# Designing a minibinder for a bacterial GrpB family protein

The target is a bacterial GrpB family protein: MKVEVVPHNPNWRSQFENESKQIALAFGENVVTIHHIGSTSIPNIYAKPIIDFLIEVKDITKVDEQSSVMEALGYEVMGEFGIPGRRYFRKEKENIRTHNVHTFGVNSPEIIRHLAFRDYMIAHPEAAQKYSELKRQLAKQYPNDINGYMDGKDSFIKEMEQKALIWRELQQNKHG

The starting binder is: MTKNERVAYEIGKKVVDARVENPSITDEEAEAELKRLLKEAIEKGYSPLMSEMAIEAFNRAARRHMLLETF

Folding the sequences together gives this model.
């Protein structure tokens, strides 16, 4: 699988917003919040040009009834795809991935995990820039090896995830 | 991490990596491959209790992969 990272595109936010309106209509009253996650949600860093959505819903089992509407928007229904309690949808154009939709019930720990990571990187531009440079180097080293690219990021992501969760907890305790 | 837990994680990651390379692999096919690899590990002398460990390790590897893919 080809690995390519590109400079941040300010249009990614509007692409997220436009698609979110259609997804919100598909899920109706079941939607609690639709979040922009992943590297395209972090300003000024290199990213694969794939818009990632994290959707909080009231009832994850109801999402299965809404899958035909997601298919009408061009999404492939992937189910849990290895993560119990997830409903994963993906969209491609000309066999190139363009959107990933990850849907969880409101109490899922995956929600906090991804939001903390995103928010930490936004709040810490130096960490975000180190990550951006690491991704550029790995994409050059593994231009056709997606698993090699992802394995190369693993150590950095593990460290930043731990920092992000601690940081988020400390932010909440300051107000408590 | 114990030796059995480490091997269970490696088995789970192998199945996740295969699905990244071939996204047409279904959840049912991934589970079947996981069970096959577990059987081989048990035949080599690892704990028979690895079945629950390997399912958990597979799910952990999938959650890990989601974070790596999105960011």
């Amino acid at each position: 699988m080809k690995v390519e990272v590109v400079p941040h595109n300010p249009n990614w936010r509007s692409q997220f917003e436009n698609e979110s309106k259609q997804i919100a209509l598909a899920f109706g009253e079941n939607v609690v919040t639709i979040h922009h996650i992943g590297s395209t949600s972090i300003p000024n860093i290199y990213a694969k040009p794939i818009i990632d959505f994290l959707i909080e819903v009231k009832d994850i089992t109801k999402v299965d009834e809404q899958s035909s509407v997601m298919e009408a928007l061009g999404y492939e229904v992937m189910g849990e795809f290895g993560i119990p309690g997830r409903r994963y949808f993906r969209k491609e154009k000309e066999n190139i991935r363009t959107h990933n939709v990850h849907t969880f019930g409101v109490n899922s720990p995956e929600i906090i995990r991804h939001l903390a990571f995103r928010d930490y990187m936004i709040a810490h531009p130096e960490a975000a820039q180190k990550y951006s440079e690491l991704k550029r180097q790995l994409a050059k080293q593994y231009p056709n090896d997606i698993n090699g690219y992802m394995d190369g990021k693993d150590s950095f992501i593990k460290e930043m995830e731990q920092k992000a969760l601690i940081w988020r907890e400390l932010q909440q305790n300051k107000h408590g | 991490m114990t030796k059995n837990e480490r091997v269970a994680y490696e088995i789970g990651k192998k199945v996740v990596d295969a699905r990244v390379e071939n996204p047409s692999i279904t959840d049912e096919e991934a589970e079947a491959e996981l069970k096959r690899l577990l059987k081989e590990a048990i035949e080599k002398g690892y704990s028979p209790l690895m079945s629950e460990m390997a399912i958990e390790a597979f799910n952990r590897a999938a959650r890990r992969h989601m974070l790596l893919e999105t960011f």

All structures and binding effects here come from computation, and none has been measured.

1. What does Lys13Arg + Pro23Trp + Asp27Val + Phe71Asn do to the starting binder? Lys13 pairs with target Asp151, Pro23 touches target Arg90, Asp27 hydrogen-bonds to the target's Phe81 and Gly82 backbone, and Phe71 nestles among target Gly38, Ile42, Phe117 and Arg118. Predicted binding is much weaker, so the start remains the current lead. Arg13 keeps the salt bridge and Trp23 reaches target Met1 and Arg97, but Val27 loses the hydrogen bonds and Asn71 fills less of its pocket. Either loss could contribute.

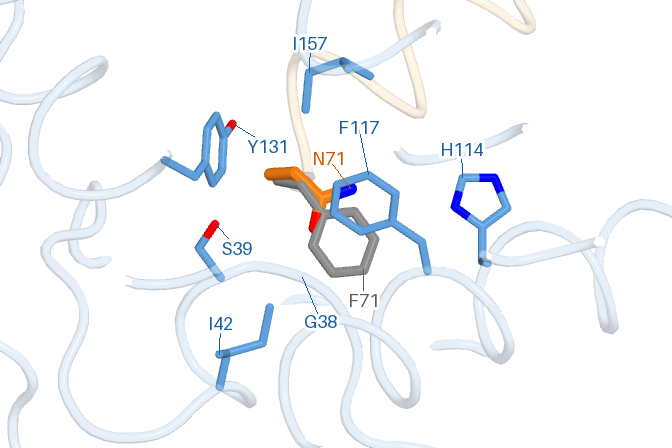
Phe71Asn is shown with the old side chain gray, the new one orange, and target residues, including Ile42, Phe117 and Tyr131, blue. The close-ups each come from a single predicted structure, whose polar contacts are dashed; a bond that most other predictions lack is treated as absent in the text.

2. How does Arg19His + Ala62Ile + Arg63Met + Leu67Gly fare? Arg19 and Ala62 touch target Phe81 and Gly82, Arg63 pairs with target Glu110, and Leu67 lies against target Arg113, His114, Phe117, Ile157 and Glu161. The modelled interaction gets far weaker, with no reliable placement of the binder. Glycine probably both empties a packing site and loosens the binder's third helix, though its effect is not isolated.

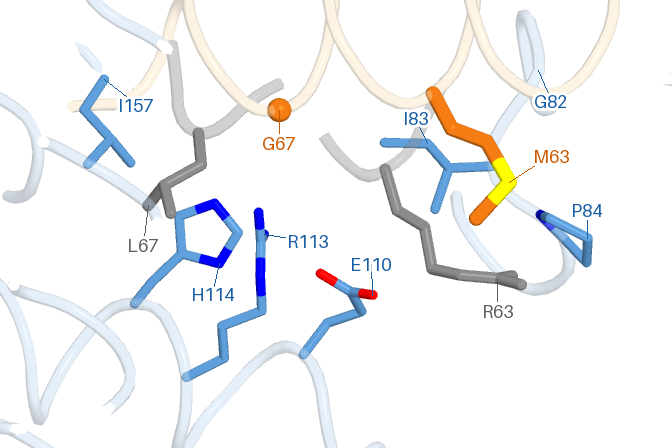
Arg63Met and Leu67Gly appear with target Ile83, Glu110, Arg113 and His114.

3. What about Arg64Lys + Thr70Ile? Arg64 forms salt bridges with target Asp154 and Glu161, while Thr70 rests on target Asp52 and His102. This variant is predicted to bind more weakly. Lys64 keeps only the Asp154 bridge, and Ile70 adds contact with target Ile37 and Gly38. A wholly nonpolar side chain may sit poorly beside charged Asp52, but the two swaps cannot be separated here.

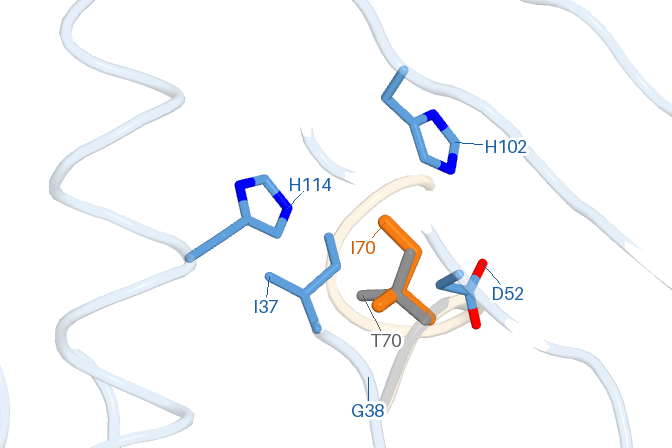
Thr70Ile is drawn beside target Ile37, Gly38, Asp52 and His102.

4. What happens with Pro23Ile + Arg64Lys? Pro23, in a binder loop, touches target Arg90, and Arg64 bridges to target Asp154 and Glu161. Predicted binding is much weaker, and the new contacts are uncertain. Proline restricts the backbone, so replacing it might unsettle the loop between the first two helices.

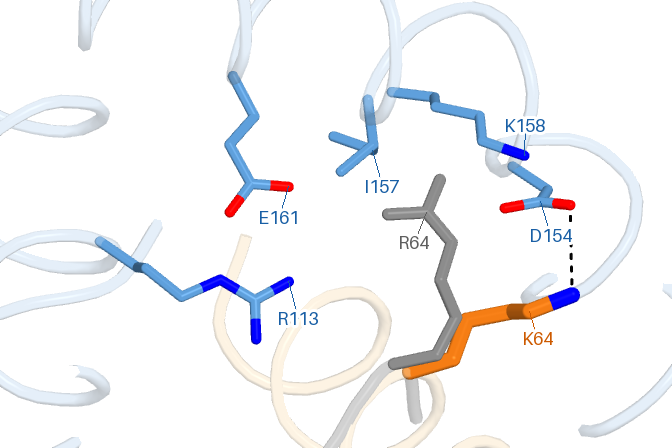
Arg64Lys is shown near target Asp154, Lys158 and Glu161.

5. How does the binder respond to Asp27Arg + Met66Lys + Thr70Ile + Phe71Ser? Asp27 bonds to target backbone, Met66 sits among target Ile83, His102, Phe104 and His114, Thr70 meets target Asp52, and Phe71 fills its pocket. Together the swaps are expected to hurt badly, and no dependable complex emerges. A charge at 66 and a small polar group at 71 plausibly spoil two nonpolar contacts.

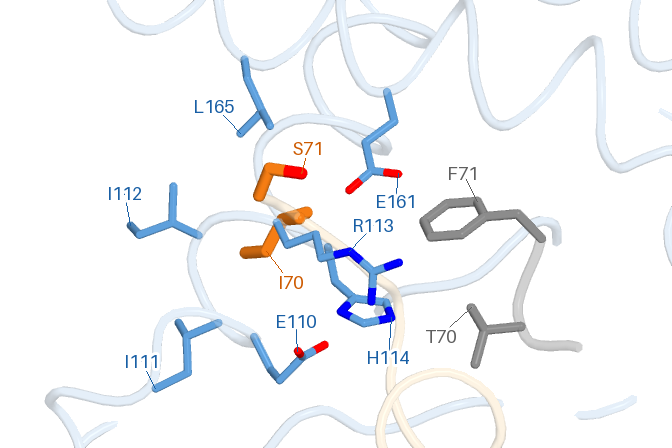
Phe71Ser and Thr70Ile appear near target Glu110, Arg113 and His114, with the variant laid onto the earlier design's pose.

6. What does Glu69Gln + Phe71Tyr do? Glu69 forms a salt bridge with target Arg97, and Phe71 lies against target Phe117 and its neighbours. Predicted binding is about the same, and neither swap is kept. Gln69 only grazes the target, while Tyr71 preserves the ring's packing and adds hydrogen bonds to the backbone of target Gly38, His114 and Arg118. Gain and loss may cancel, or both may be small.

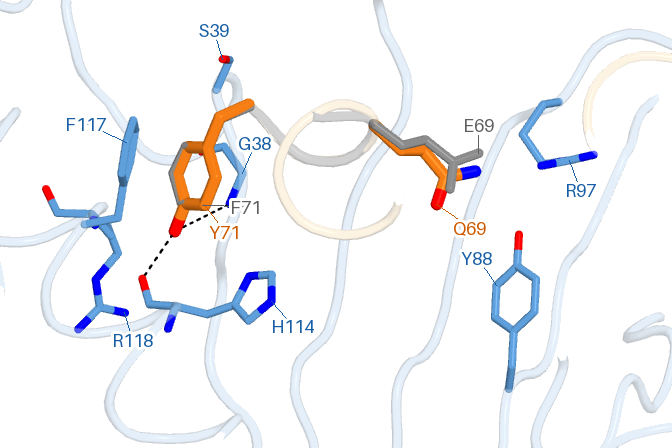
Phe71Tyr and Glu69Gln are drawn with target Gly38, Arg97, His114 and Arg118.

7. What follows from Pro23Glu + Asp27Phe? Pro23 meets target Arg90, and Asp27, in the second helix, bonds to the backbone of target Phe81 and Gly82. The modelled interaction gets much weaker, leaving the binder's position unclear. Phenylalanine's side chain cannot make those hydrogen bonds, and losing proline may add to the cost.

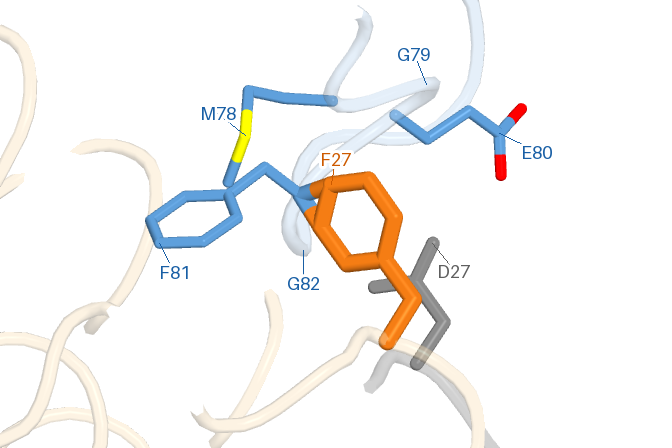
Asp27Phe is shown beside the target stretch from Met78 to Gly82.

8. How does Glu21Ala + Phe71His compare? Glu21, in the first helix, hydrogen-bonds to target Asn147, and Phe71 reaches target Ile42 and Arg118. Predicted binding is weaker. Ala21 makes almost no contact, His71 keeps its backbone bonds but misses Ile42 and Arg118, and binder Asp27 and Arg63 each lose a hydrogen bond. The more polar ring may suit the pocket less well.

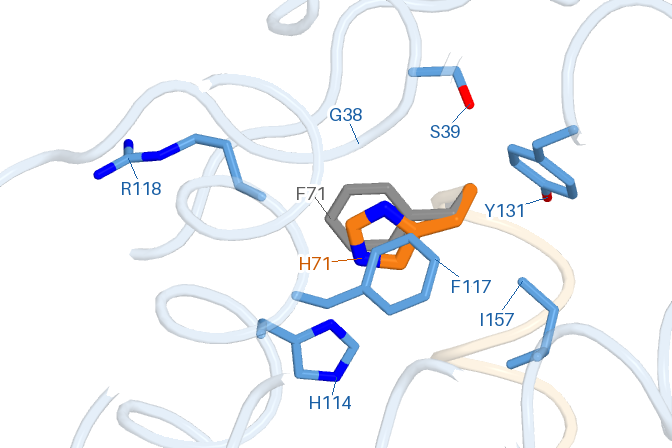
Phe71His appears among target Gly38, Phe117, Arg118 and Tyr131.

9. And Glu21Ser + Phe71Lys? Again, Glu21 bonds to target Asn147 and Phe71 occupies the pocket by target Phe117. The variant is predicted to bind far more weakly, with no trustworthy pose. Putting a positive charge in a largely nonpolar pocket beside target Arg118 is a plausible cause.

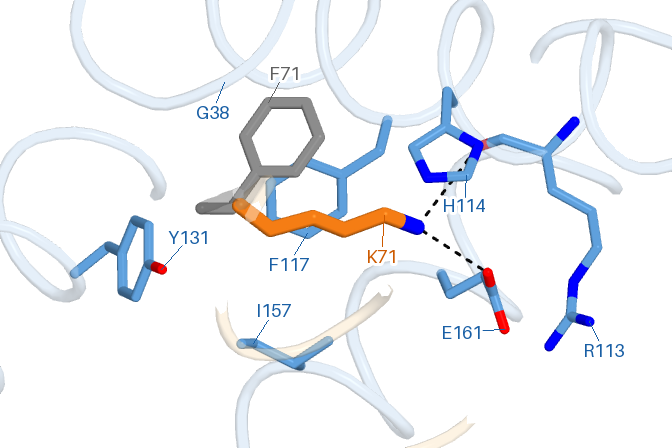
Phe71Lys is drawn with target His114, Phe117 and Tyr131.

10. What is the effect of Lys13Ile + Ala62Gly + Glu69Gly + Phe71Leu? Lys13 and Glu69 pair with target Asp151 and Arg97, Ala62 touches target Gly82, and Phe71 contacts target Phe117. These swaps are expected to hurt greatly, and the resulting contacts cannot be assigned. Both salt bridges lose a partner and the glycines may destabilize the third helix, so little can be inferred about Leu71.

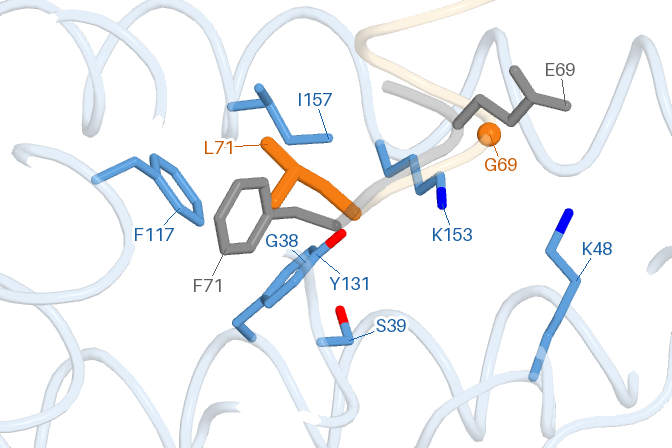
Phe71Leu and Glu69Gly are shown with target Lys48, Phe117 and Tyr131.

11. What comes of Phe58Tyr + Leu67Phe? In the third helix, Phe58 touches target Gly82, and Leu67 lies between the target helices bearing Phe117 and Ile157. Predicted binding is stronger, making this the current lead. Both new residues keep the same neighbours, and binder Asp27 gains packing against target Glu80, although some hydrogen bonds disappear elsewhere. Phe67 may fill its site more fully, but Tyr58 could also contribute.

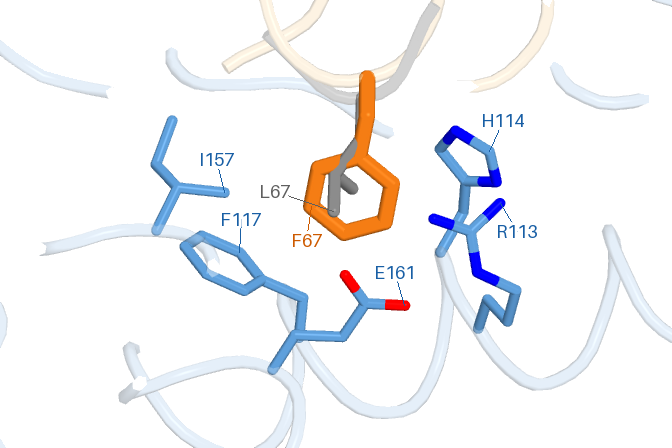
Leu67Phe sits among target Arg113, His114, Phe117, Ile157 and Glu161.

12. How does Phe67Met + Phe71Val fare? Both rings touch target His114 and Phe117, and Phe71 also reaches target Gly38, Ile42 and Arg118. This variant is predicted to bind more tightly and becomes the current lead. Met67 loses the Phe117 contact, while Val71 keeps its backbone bonds and meets target Phe117, Tyr131 and Ile157. Both remain nonpolar, but the contacts do not explain the gain.

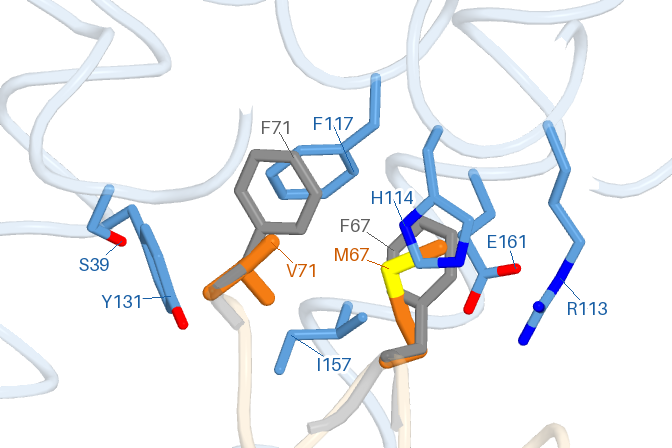
Phe71Val and Phe67Met appear with target His114, Phe117, Tyr131 and Ile157.

13. What about Asp27Pro + Ala62Ser + Arg63Pro + Arg64Lys? Asp27 now bonds to the backbone of target Glu80 and Phe81, Ala62 touches target Gly82, and the arginines pair with target Glu110, Asp154 and Glu161. The modelled interaction gets far weaker, with no convincing bound arrangement. Proline at 63 probably disrupts the third helix, besides removing a salt bridge.

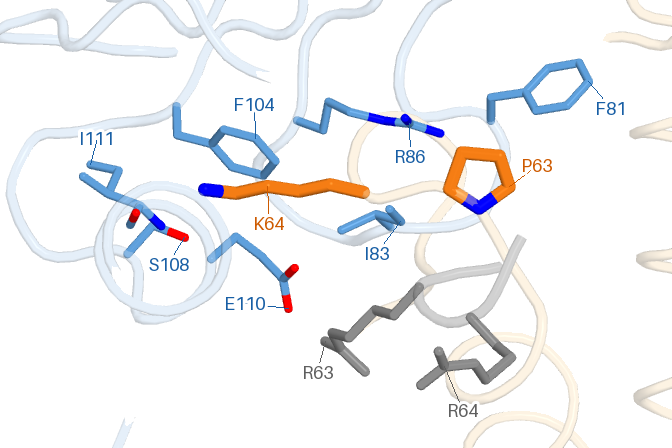
Arg64Lys and Arg63Pro appear near target Ile83, Arg86 and Glu110, with the variant laid onto the earlier design's pose.

14. What does Leu38Ala + Arg64Lys + Met67Phe + Val71Phe do? Leu38, in the second helix, has no consistent target contact. Arg64 pairs with target Asp154 and Glu161, and Met67 and Val71 both touch target Ile157. Predicted binding is stronger, and all four swaps pass into the current lead. Ala38 stays off the interface, Lys64 keeps the Asp154 bridge, both rings regain their packing, and Phe71's backbone also bonds to target Lys153. Binder Val16 and Val20 now meet target Phe81, and binder Arg19 bonds to target Met78's backbone. Only Ala38 and Lys64 distinguish this from variant 11, so that pair seems helpful, perhaps by letting the first helix settle differently.

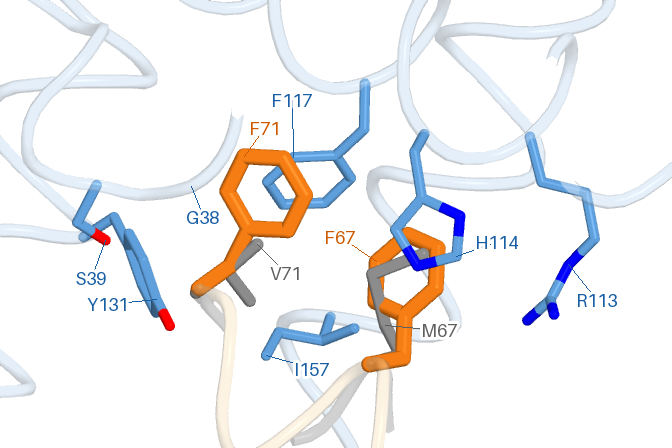
Val71Phe and Met67Phe are drawn with target Gly38, His114, Phe117 and Ile157.

15. What happens with Asn59Phe + Met66Tyr? Asn59 rests on target Pro84, and Met66 reaches among target Ile83, Arg86, His102, Phe104 and His114. The variant is predicted to bind much more weakly. Phe59 still touches Pro84, but Tyr66 trades His102, Phe104 and His114 for target Phe81 and Tyr88, and the first helix loses its recent contacts. The rigid ring may not fit where flexible methionine does.

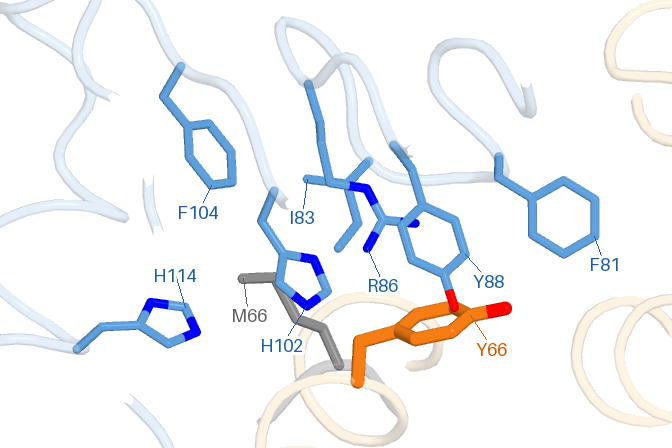
Met66Tyr is shown with target Phe81, Tyr88, His102 and Phe104.

The best design is variant 14, which carries Leu38Ala + Phe58Tyr + Arg64Lys + Leu67Phe and is predicted to bind far more tightly than the start: MTKNERVAYEIGKKVVDARVENPSITDEEAEAELKRLAKEAIEKGYSPLMSEMAIEAYNRAARKHMFLETF

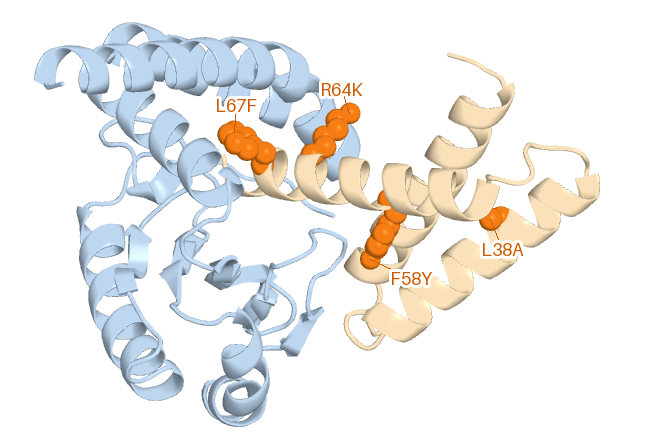
The whole final complex shows the target in pale blue and the binder in pale orange, with side chains that differ from the start as orange spheres.

The predictions favor an interface carried by the end of the binder's third helix: flexible, nonpolar Met66, a large nonpolar residue such as phenylalanine or methionine at 67, and Leu68, never varied, against target Met150 and Ile157. Binder residue 71 bonds through its backbone to target Ser39, Tyr131 and Lys135. Phenylalanine suits that position, while tyrosine and valine are tolerated in the combinations tried.

Around this core, they favor positive charges at binder positions 63 and 64 facing target Glu110 and Asp154, with binder Pro23 and Asp27 retained near the target's Phe81 loop. They discourage glycine or proline in the third helix, lysine or tyrosine at 66, isoleucine at 70, and charged or smaller polar side chains at 71. Every variant combines swaps, so each single-position preference remains an inference.